# Side-chain recognition between a nanobody and a 3H domain-containing protein

The surface covered by the nanobody in this study combined β-strands with neighbouring loops and mixed charged side chains with nonpolar ones. It belonged to a 3H domain-containing protein from Eubacteriales, of which the sequence below may be a single domain.

Target: MIATPRGYILAQKKTGLVRRIPCRHKAQEMKEEMEILVDNGCTILDVIVEHPVYGQLVGQLNASTRYDISEFLKKVEKSEAAPLCGLTGGVHLHTVVCPDETAYKRVTDELRARGFLYE

Starting nanobody: QVQLQESGGGLVQAGGSLRLSCAASGTIRGILYTGWYRQAPGKEREFVATIYNGGETEYADSVKGRFTISRDNAKNTVYLQMNSLKPEDTAVYYCAVLRFTDESTRYWGQGTQVTVSS

The two are predicted to dock like this:
């Protein structure tokens, strides 16, 4: 193992179960949906919207904490990204990294209970 | 894995109406939306209308108020009612579905010709 000027941690990629989770919710529910994911130890890599006109639109997120979510939401509020969040009736896909299958199950169960899981 | 069968195209005079049908078969679980697109000779394919699984609809500006998309879940069929047709509506109309599961996949029909005489 080698430390570099950019730090030992930067050389390591996050490991775990990579899953795609189809979600549906209103724009104002985005914070709650994302918090379910990170509170269970998952990292949200992206948001994928399959737009009927523009095709696949991918936004990089890389959020692991509630702080990351808060910073993302401030950027969305102040930018032109708000139209993207409302596209496709609120249906989107998240690529997430979960620590294990148990965490993935907890996340999907909670998303389903809140009505955020698109199924 | 999803097969789409369009029907209902044809020749019609300006001001007339047609109803297109798109019947889906195969593995139809997880369809997010079904849409209609059209392509005139020498032009790029353009969006016409879409209906989402939850029933929400969207239309291109050029067809709003004239076209209506609808769905019959019992028949797994999506319709495009086209009223007040204009010569510029002449195109091959394609049905497409986006299937969402753990991946997203877009399926296309073969297309149906709509010709509106001036």
């Amino acid at each position: 193992m080698i430390a570099t000027p950019r730090g030992y941690i930067l050389a390591q990629k996050k490991t775990g179960l990579v899953r795609r989770i189809p979600c549906r919710h209103k724009a104002q529910e985005m914070k709650e949906e994302m918090e379910i994911l990170v509170d269970n130890g998952c990292t949200i890599l992206d948001v994928i919207v399959e737009h009927p006109v523009y095709g696949q639109l991918v936004g990089q997120l890389n959020a692991s904490t509630r702080y990351d979510i808060s910073e993302f939401l401030k950027k969305v509020e102040k930018s032109e990204a708000a139209p993207l969040c409302g596209l496709t009736g609120g249906v989107h896909l998240h690529t997430v990294v979960c620590p294990d299958e148990t965490a993935y199950k907890r996340v999907t169960d909670e998303l389903r209970a809140r009505g955020f899981l698109y199924e | 894995q999803v097969q789409l069968q369009e029907s209902g195209g044809g020749l019609v005079q300006a001001g007339g109406s047609l109803r297109l049908s798109c019947a889906a078969s195969g593995t139809i679980r997880g369809i997010l939306y079904t849409g209609w697109y059209r392509q005139a000779p020498g032009k790029e394919r353009e969006f016409v209308a879409t209906i989402y699984n939850g029933g929400e609809t969207e239309y291109a500006d050029s067809v709003k108020g004239r076209f209506t998309i609808s769905r019959d879940n019992a028949k797994n069929t999506v319709y495009l009612q086209m009223n007040s047709l204009k010569p510029e509506d002449t195109a091959v109309y394609y049905c497409a579905v986006l299937r969402f599961t753990d991946e997203s996949t877009r399926y296309w029909g073969q297309g149906t010709q709509v010709t509106v005489s001036s």

Residues are numbered sequentially along each chain, without an antibody numbering scheme. All structures were computed, and the effect of each substitution was inferred from the predicted interface rather than measured. Each variant was made from the incumbent, the best design up to that point.

In the starting model, binder Tyr33 in CDR1 lay against target Glu50 and Pro52. The binder's framework residues Tyr37 and Phe47 also met that proline, while its CDR3 residues Leu98, Phe100 and Ser104 gathered around the glutamate.

(1) Relative to the starting design, Tyr52Ile/Gly54Ser/Leu98Thr weakened the predicted association. In the binder's CDR2, Tyr52 had rested on target Thr88 and Gly54 had grazed target Arg24, while Leu98 in CDR3 had lain against target Glu50. The variant could not be placed reliably. Smaller side chains at positions 52 and 98 may have cost packing, but no single substitution could be blamed.

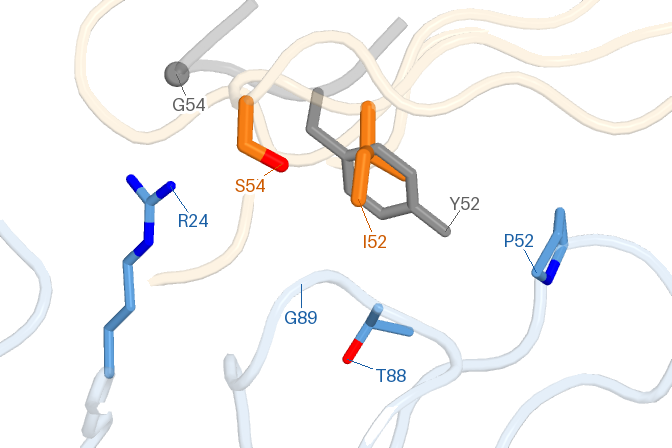
Tyr52Ile and Gly54Ser are shown with old side chains in gray, new ones in orange, and target Arg24, Pro52, Thr88 and Gly89 in blue. Only one of the repeated predictions is pictured each time, with dashes for its possible hydrogen bonds; the text follows the consensus of the predictions, so the two can differ.

(2) Once Tyr33Ser/Tyr52Phe/Gly54Ala was present, the binder's modelled hold loosened greatly. Binder Tyr33 had hydrogen-bonded to the backbone of target Glu50 and His51, which a short serine would be unlikely to reach. That was a plausible cause, although no dependable complex emerged and the two CDR2 substitutions may have contributed.

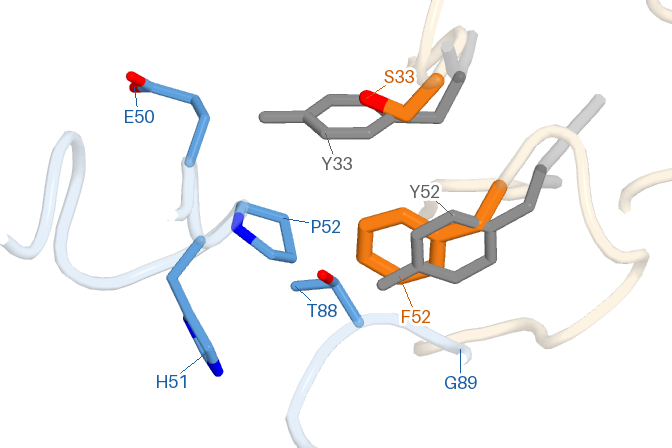
Tyr52Phe and Tyr33Ser are shown with target Glu50, His51, Pro52, Thr88 and Gly89.

(3) Judged against the incumbent, Gly30Asn/Asp102Thr conferred improved predicted binding, and both substitutions were carried forward. Binder Asn30 brushed target Glu119, where glycine had had no stable partner. In CDR3, Thr102 kept the aspartate's light touch on target Arg20 and extended it to Pro22 and Leu93, while binder Phe100 gained packing on that proline. An uncharged threonine may have suited these nonpolar neighbours, but neither substitution was tested alone.

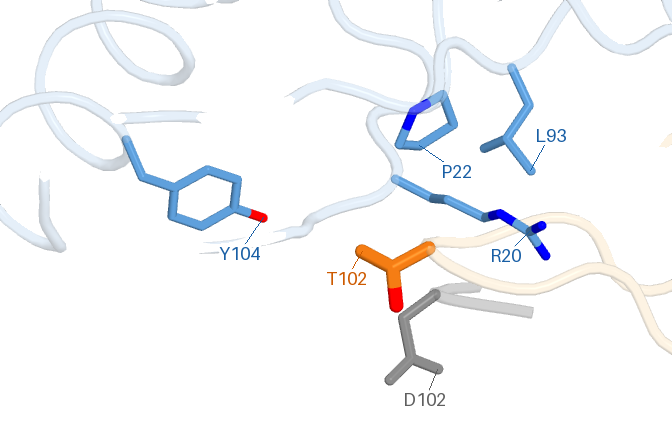
Asp102Thr is shown with target Arg20, Pro22, Leu93 and Tyr104.

(4) With Ile31Leu, the binder appeared in the prediction to bind about as tightly, and the incumbent stood. Either isomer at this CDR1 position only skimmed target Tyr118, so branching probably mattered little. Binder Tyr52 lost its packing on target Pro52 at no evident cost.

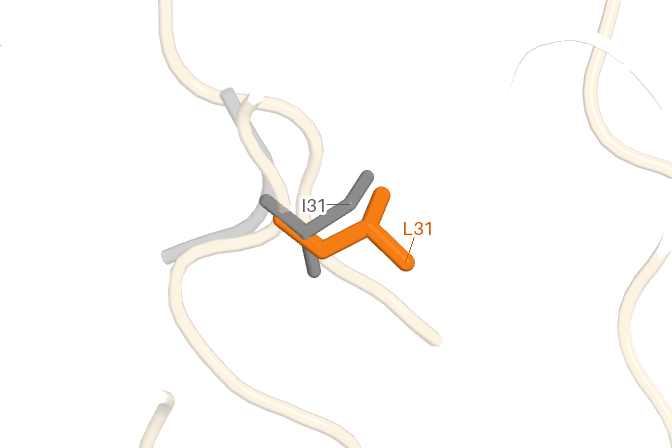
Ile31Leu is shown with no target residue near enough to be drawn.

(5) Where Tyr33Pro was made, predicted affinity fell steeply. The tyrosine had packed along target Glu50, His51 and Pro52 and bonded to the backbone of the first two. Proline offers neither an aromatic ring nor a hydrogen-bond donor, and it might also have distorted CDR1, though the modelled complex was too uncertain to show this.

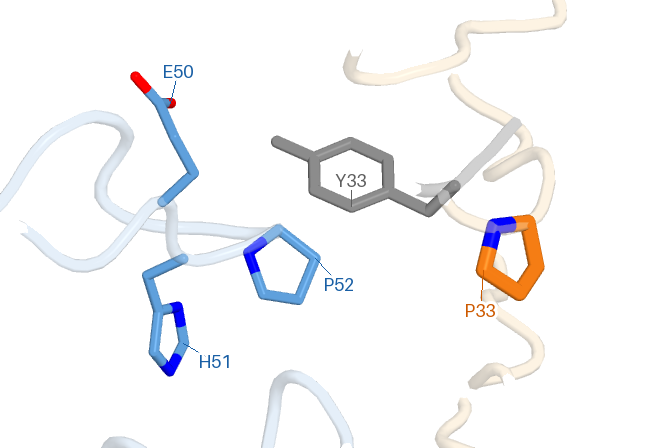
Tyr33Pro is shown beside target Glu50, His51 and Pro52.

(6) Relative to the incumbent, Thr102Glu did not appreciably alter the computed association and was not retained. The glutamate packed against target Arg20, replacing threonine's glancing contacts with target Arg20, Pro22 and Leu93. Although the charges were complementary, no salt bridge was seen.

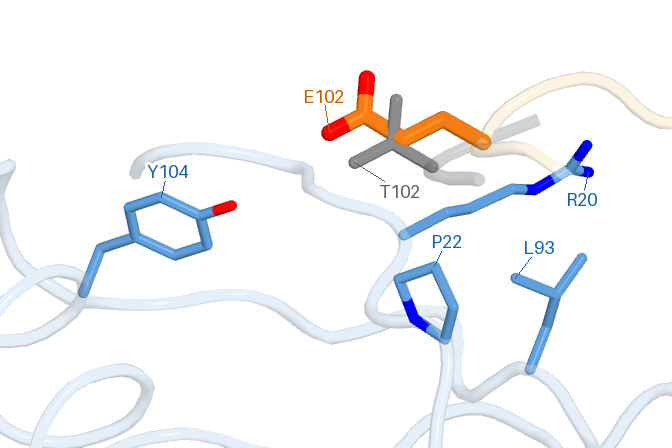
Thr102Glu is shown with target Arg20, Pro22, Leu93 and Tyr104.

(7) When Thr102Arg/Arg106Lys was present, the binder's predicted hold stayed much the same, and the incumbent remained. Binder Arg102 scarcely reached target Arg20. Farther along CDR3, Lys106 grazed target Pro52, where arginine had grazed Glu50, His51 and Gly55. Binder Tyr33 lost its bond to the target Glu50 backbone without apparent penalty. Tolerance of either charge suggested that position 102 was peripheral.

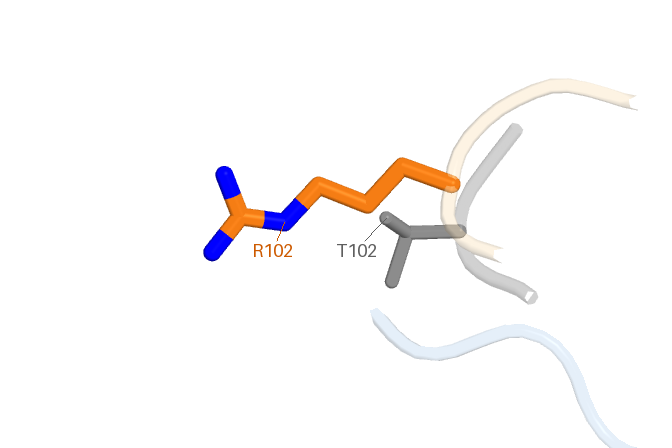
Thr102Arg is shown with the old binder laid onto the new pose and no target residue close enough to draw.

(8) Judged against the incumbent, Phe100Ile conferred greatly improved predicted binding and was adopted. The phenylalanine had spread across target Pro22, Glu50, Val91, His92, Leu93 and Tyr118, whereas isoleucine packed only on Val91, Leu93 and Tyr118. The shrinking footprint did not itself explain the gain, but a compact aliphatic side chain may have fitted this hydrophobic patch with less strain than a flat ring.

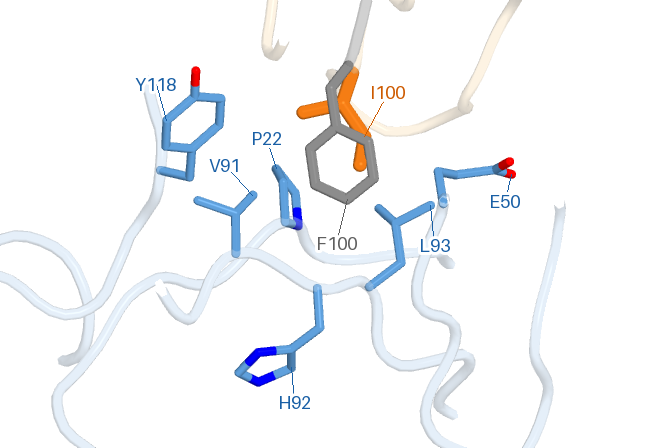
Phe100Ile is shown among target Pro22, Glu50, Val91, His92, Leu93 and Tyr118.

(9) With Thr101Val, the binder was predicted to bind less tightly, so threonine stayed. It had lightly touched target Pro22 and Leu93; valine touched only the proline, on which binder Ile100 now also packed. These small shifts did not account for the loss. Since valine replaces a hydroxyl with a methyl, the hydroxyl may have helped to shape or solvate CDR3.

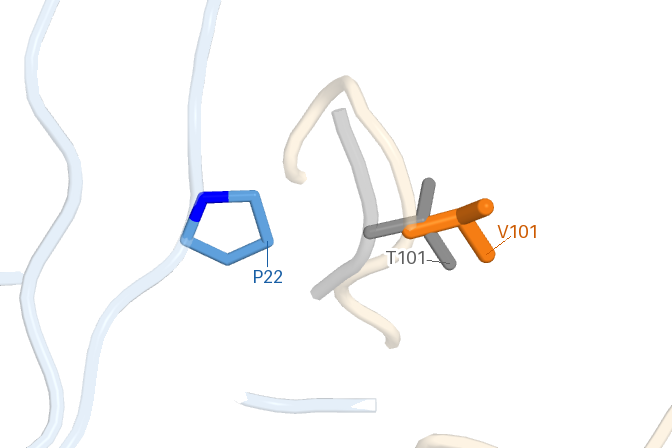
Thr101Val is shown beside target Pro22.

(10) Where Leu32Tyr/Gly54Asn/Leu98Met was made, computed affinity climbed, and the variant became the incumbent. In CDR1, Tyr32 kept leucine's packing on target Val91, extended it to Gly90 and hydrogen-bonded to the Val91 backbone. Binder Met98 lay on target Glu50 as leucine had, now joined by binder Ile100, while binder Asn54, like the glycine, had no consistent partner. The tyrosine made the most visible difference, but its contribution was not isolated.

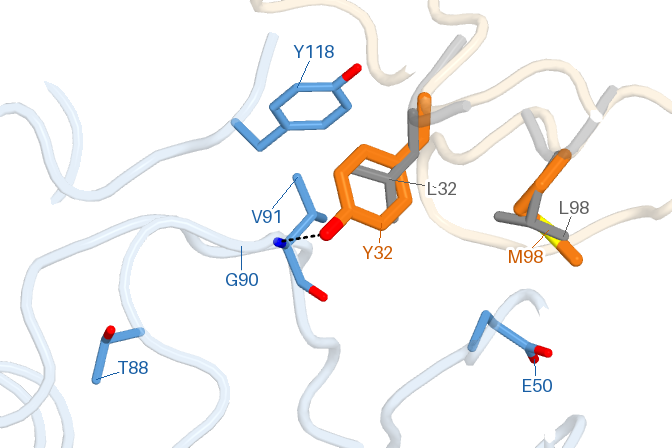
Leu32Tyr and Leu98Met are shown with target Glu50, Thr88, Gly90, Val91 and Tyr118.

(11) Relative to the new incumbent, Tyr33Val severely weakened the modelled association. Valine kept none of the tyrosine's contacts with target Glu50, His51 and Pro52, presumably for lack of reach. Binder Phe47 also lost its packing on target Pro52, and target Glu50 lost packing from binder Ile100 and a hydrogen bond from binder Ser104. New contacts by binder Asn30 and Tyr32 did not compensate.

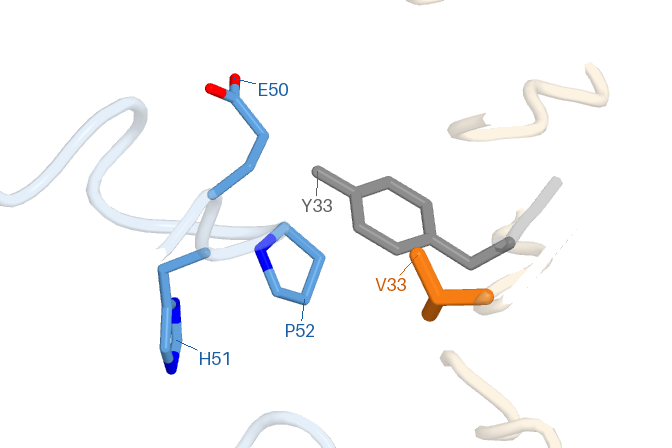
Tyr33Val is shown with target Glu50, His51 and Pro52.

(12) Once Tyr33Trp was present, the binder's expected hold was roughly unchanged, and tyrosine was kept. Tryptophan preserved the bond to the target Glu50 backbone and the packing on His51 and Pro52, though not the His51 bond or the Glu50 packing. The backbone of binder Ile31 gained a bond to target Tyr118. A large aromatic side chain bearing a hydrogen-bond donor thus seemed to be what this site required.

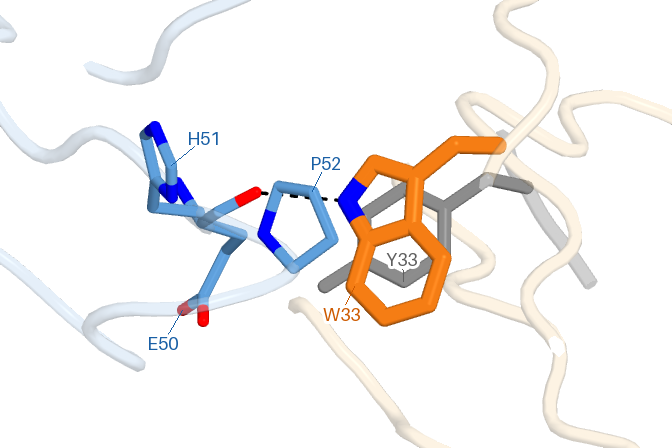
Tyr33Trp is shown with target Glu50, His51 and Pro52.

(13) Judged against the incumbent, Ile31Val/Tyr33Asp conferred greatly diminished predicted binding. Binder Val31 bonded through its backbone to target Tyr118, which isoleucine had merely brushed, but binder Asp33 made no lasting contact and binder Ile100 lost its packing on target Tyr118. Binder Asn30 and Tyr32 again gained contacts to no avail. Given the earlier results, the aspartate was the likelier cause, being short and possibly repelled by target Glu50.

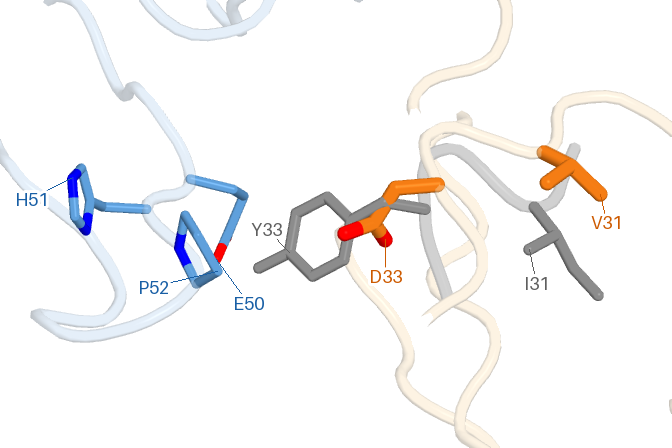
Tyr33Asp and Ile31Val are shown with target Glu50, His51 and Pro52.

(14) With Met98Asn, the modelled binder appeared to bind far less tightly. Methionine had packed against target Glu50, which asparagine hardly reached, and binder Tyr33 lost its bond to that residue's backbone. The same bond had been dispensable in variant 7, so the loss of a longer, nonpolar side chain beside the glutamate seemed the better explanation.

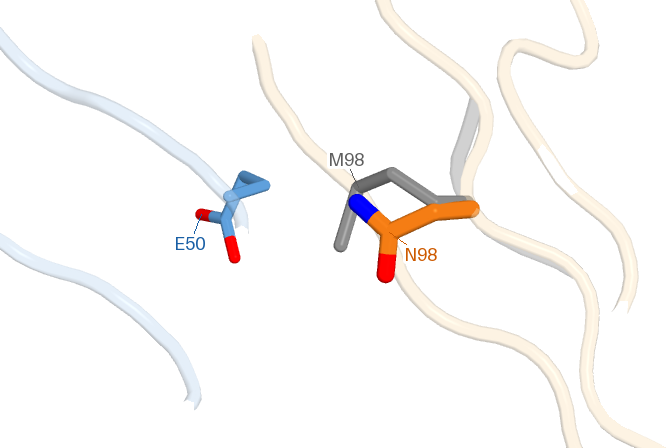
Met98Asn is shown beside target Glu50.

(15) Where Asn30Ser/Thr101Val was made, predicted affinity dropped sharply. Binder Ser30 skimmed target Tyr118 and Glu119 just as asparagine had, and binder Val101 again kept a slight contact with target Pro22 but not Leu93. Binder Tyr33 lost its bond to the target His51 backbone. Valine had been unfavorable alone in variant 9 and probably contributed, but the contacts left the size of the loss unexplained.

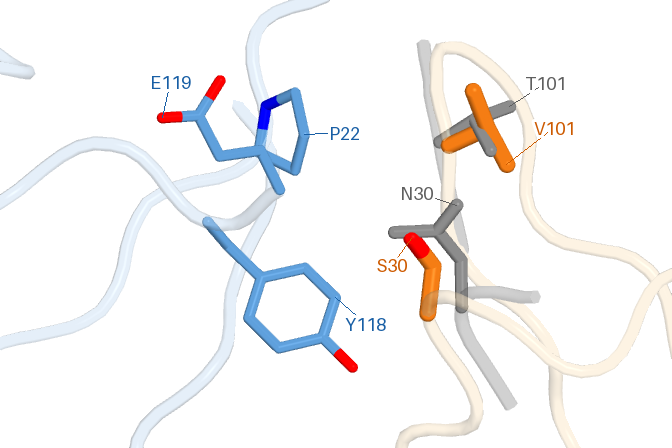
Asn30Ser and Thr101Val are shown with target Pro22, Tyr118 and Glu119.

(16) Relative to the incumbent, Ser104Tyr weakened the computed association. Serine had packed against target Glu50 and hydrogen-bonded to it. Tyrosine bonded instead to the backbone of target Ile48 and covered Ile48, Val49, Glu50 and Leu93. Although binder Ile31 and Tyr32 gained contacts, binder Tyr33 lost its bonds to the target backbone and binder Ile100 lost its packing on target Glu50. The bulky ring seemed to have won its contacts by disturbing those of its neighbours.

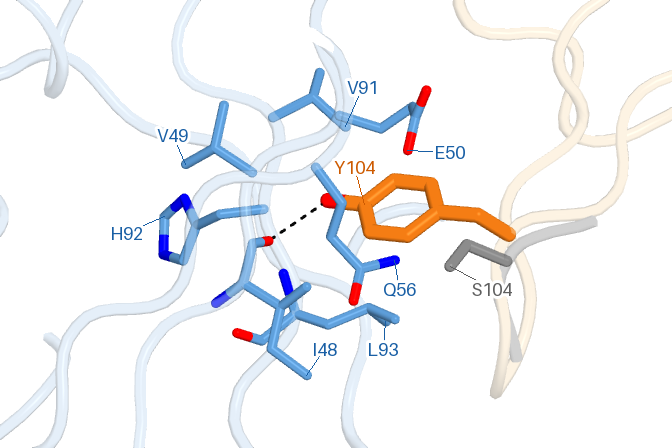
Ser104Tyr is shown with target Ile48, Val49, Glu50, Gln56, Val91, His92 and Leu93.

The best design overall was variant 10, which carried Gly30Asn/Leu32Tyr/Gly54Asn/Leu98Met/Phe100Ile/Asp102Thr. Its interface was modelled with confidence, and it was predicted to bind far better than the starting nanobody.

Final nanobody: QVQLQESGGGLVQAGGSLRLSCAASGTIRNIYYTGWYRQAPGKEREFVATIYNNGETEYADSVKGRFTISRDNAKNTVYLQMNSLKPEDTAVYYCAVMRITTESTRYWGQGTQVTVSS

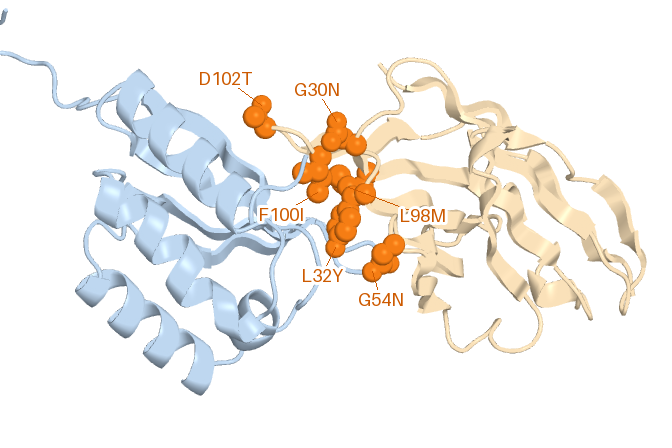
The whole final complex is shown with the target in pale blue, the binder in pale orange and the side chains that differ from the start as orange spheres.

The predictions favored a binder organized around target Glu50, His51 and Pro52. This segment was best served by a hydrogen-bonding aromatic residue, tyrosine or tryptophan, at binder position 33, methionine or leucine at 98, and a small, polar serine at 104. Binder Tyr37, Phe47, Thr50 and Tyr52 surrounded the target proline. On the patch formed by target Val91, Leu93 and Tyr118, isoleucine was strongly preferred to phenylalanine at binder position 100, while binder Tyr32 added a bond to the target backbone as part of a favorable combination. In the final model, binder Asn53 also bonded to target Tyr118 and binder Glu103 formed a salt bridge with target Arg20, though neither position was varied.

Binder positions 31, 102 and 106 tolerated the alternatives tried in variants 4, 6 and 7. The predictions disfavored proline or short side chains at 33, a short polar residue at 98, valine in place of threonine at 101, and a bulky ring at 104, even when that ring touched more of the target.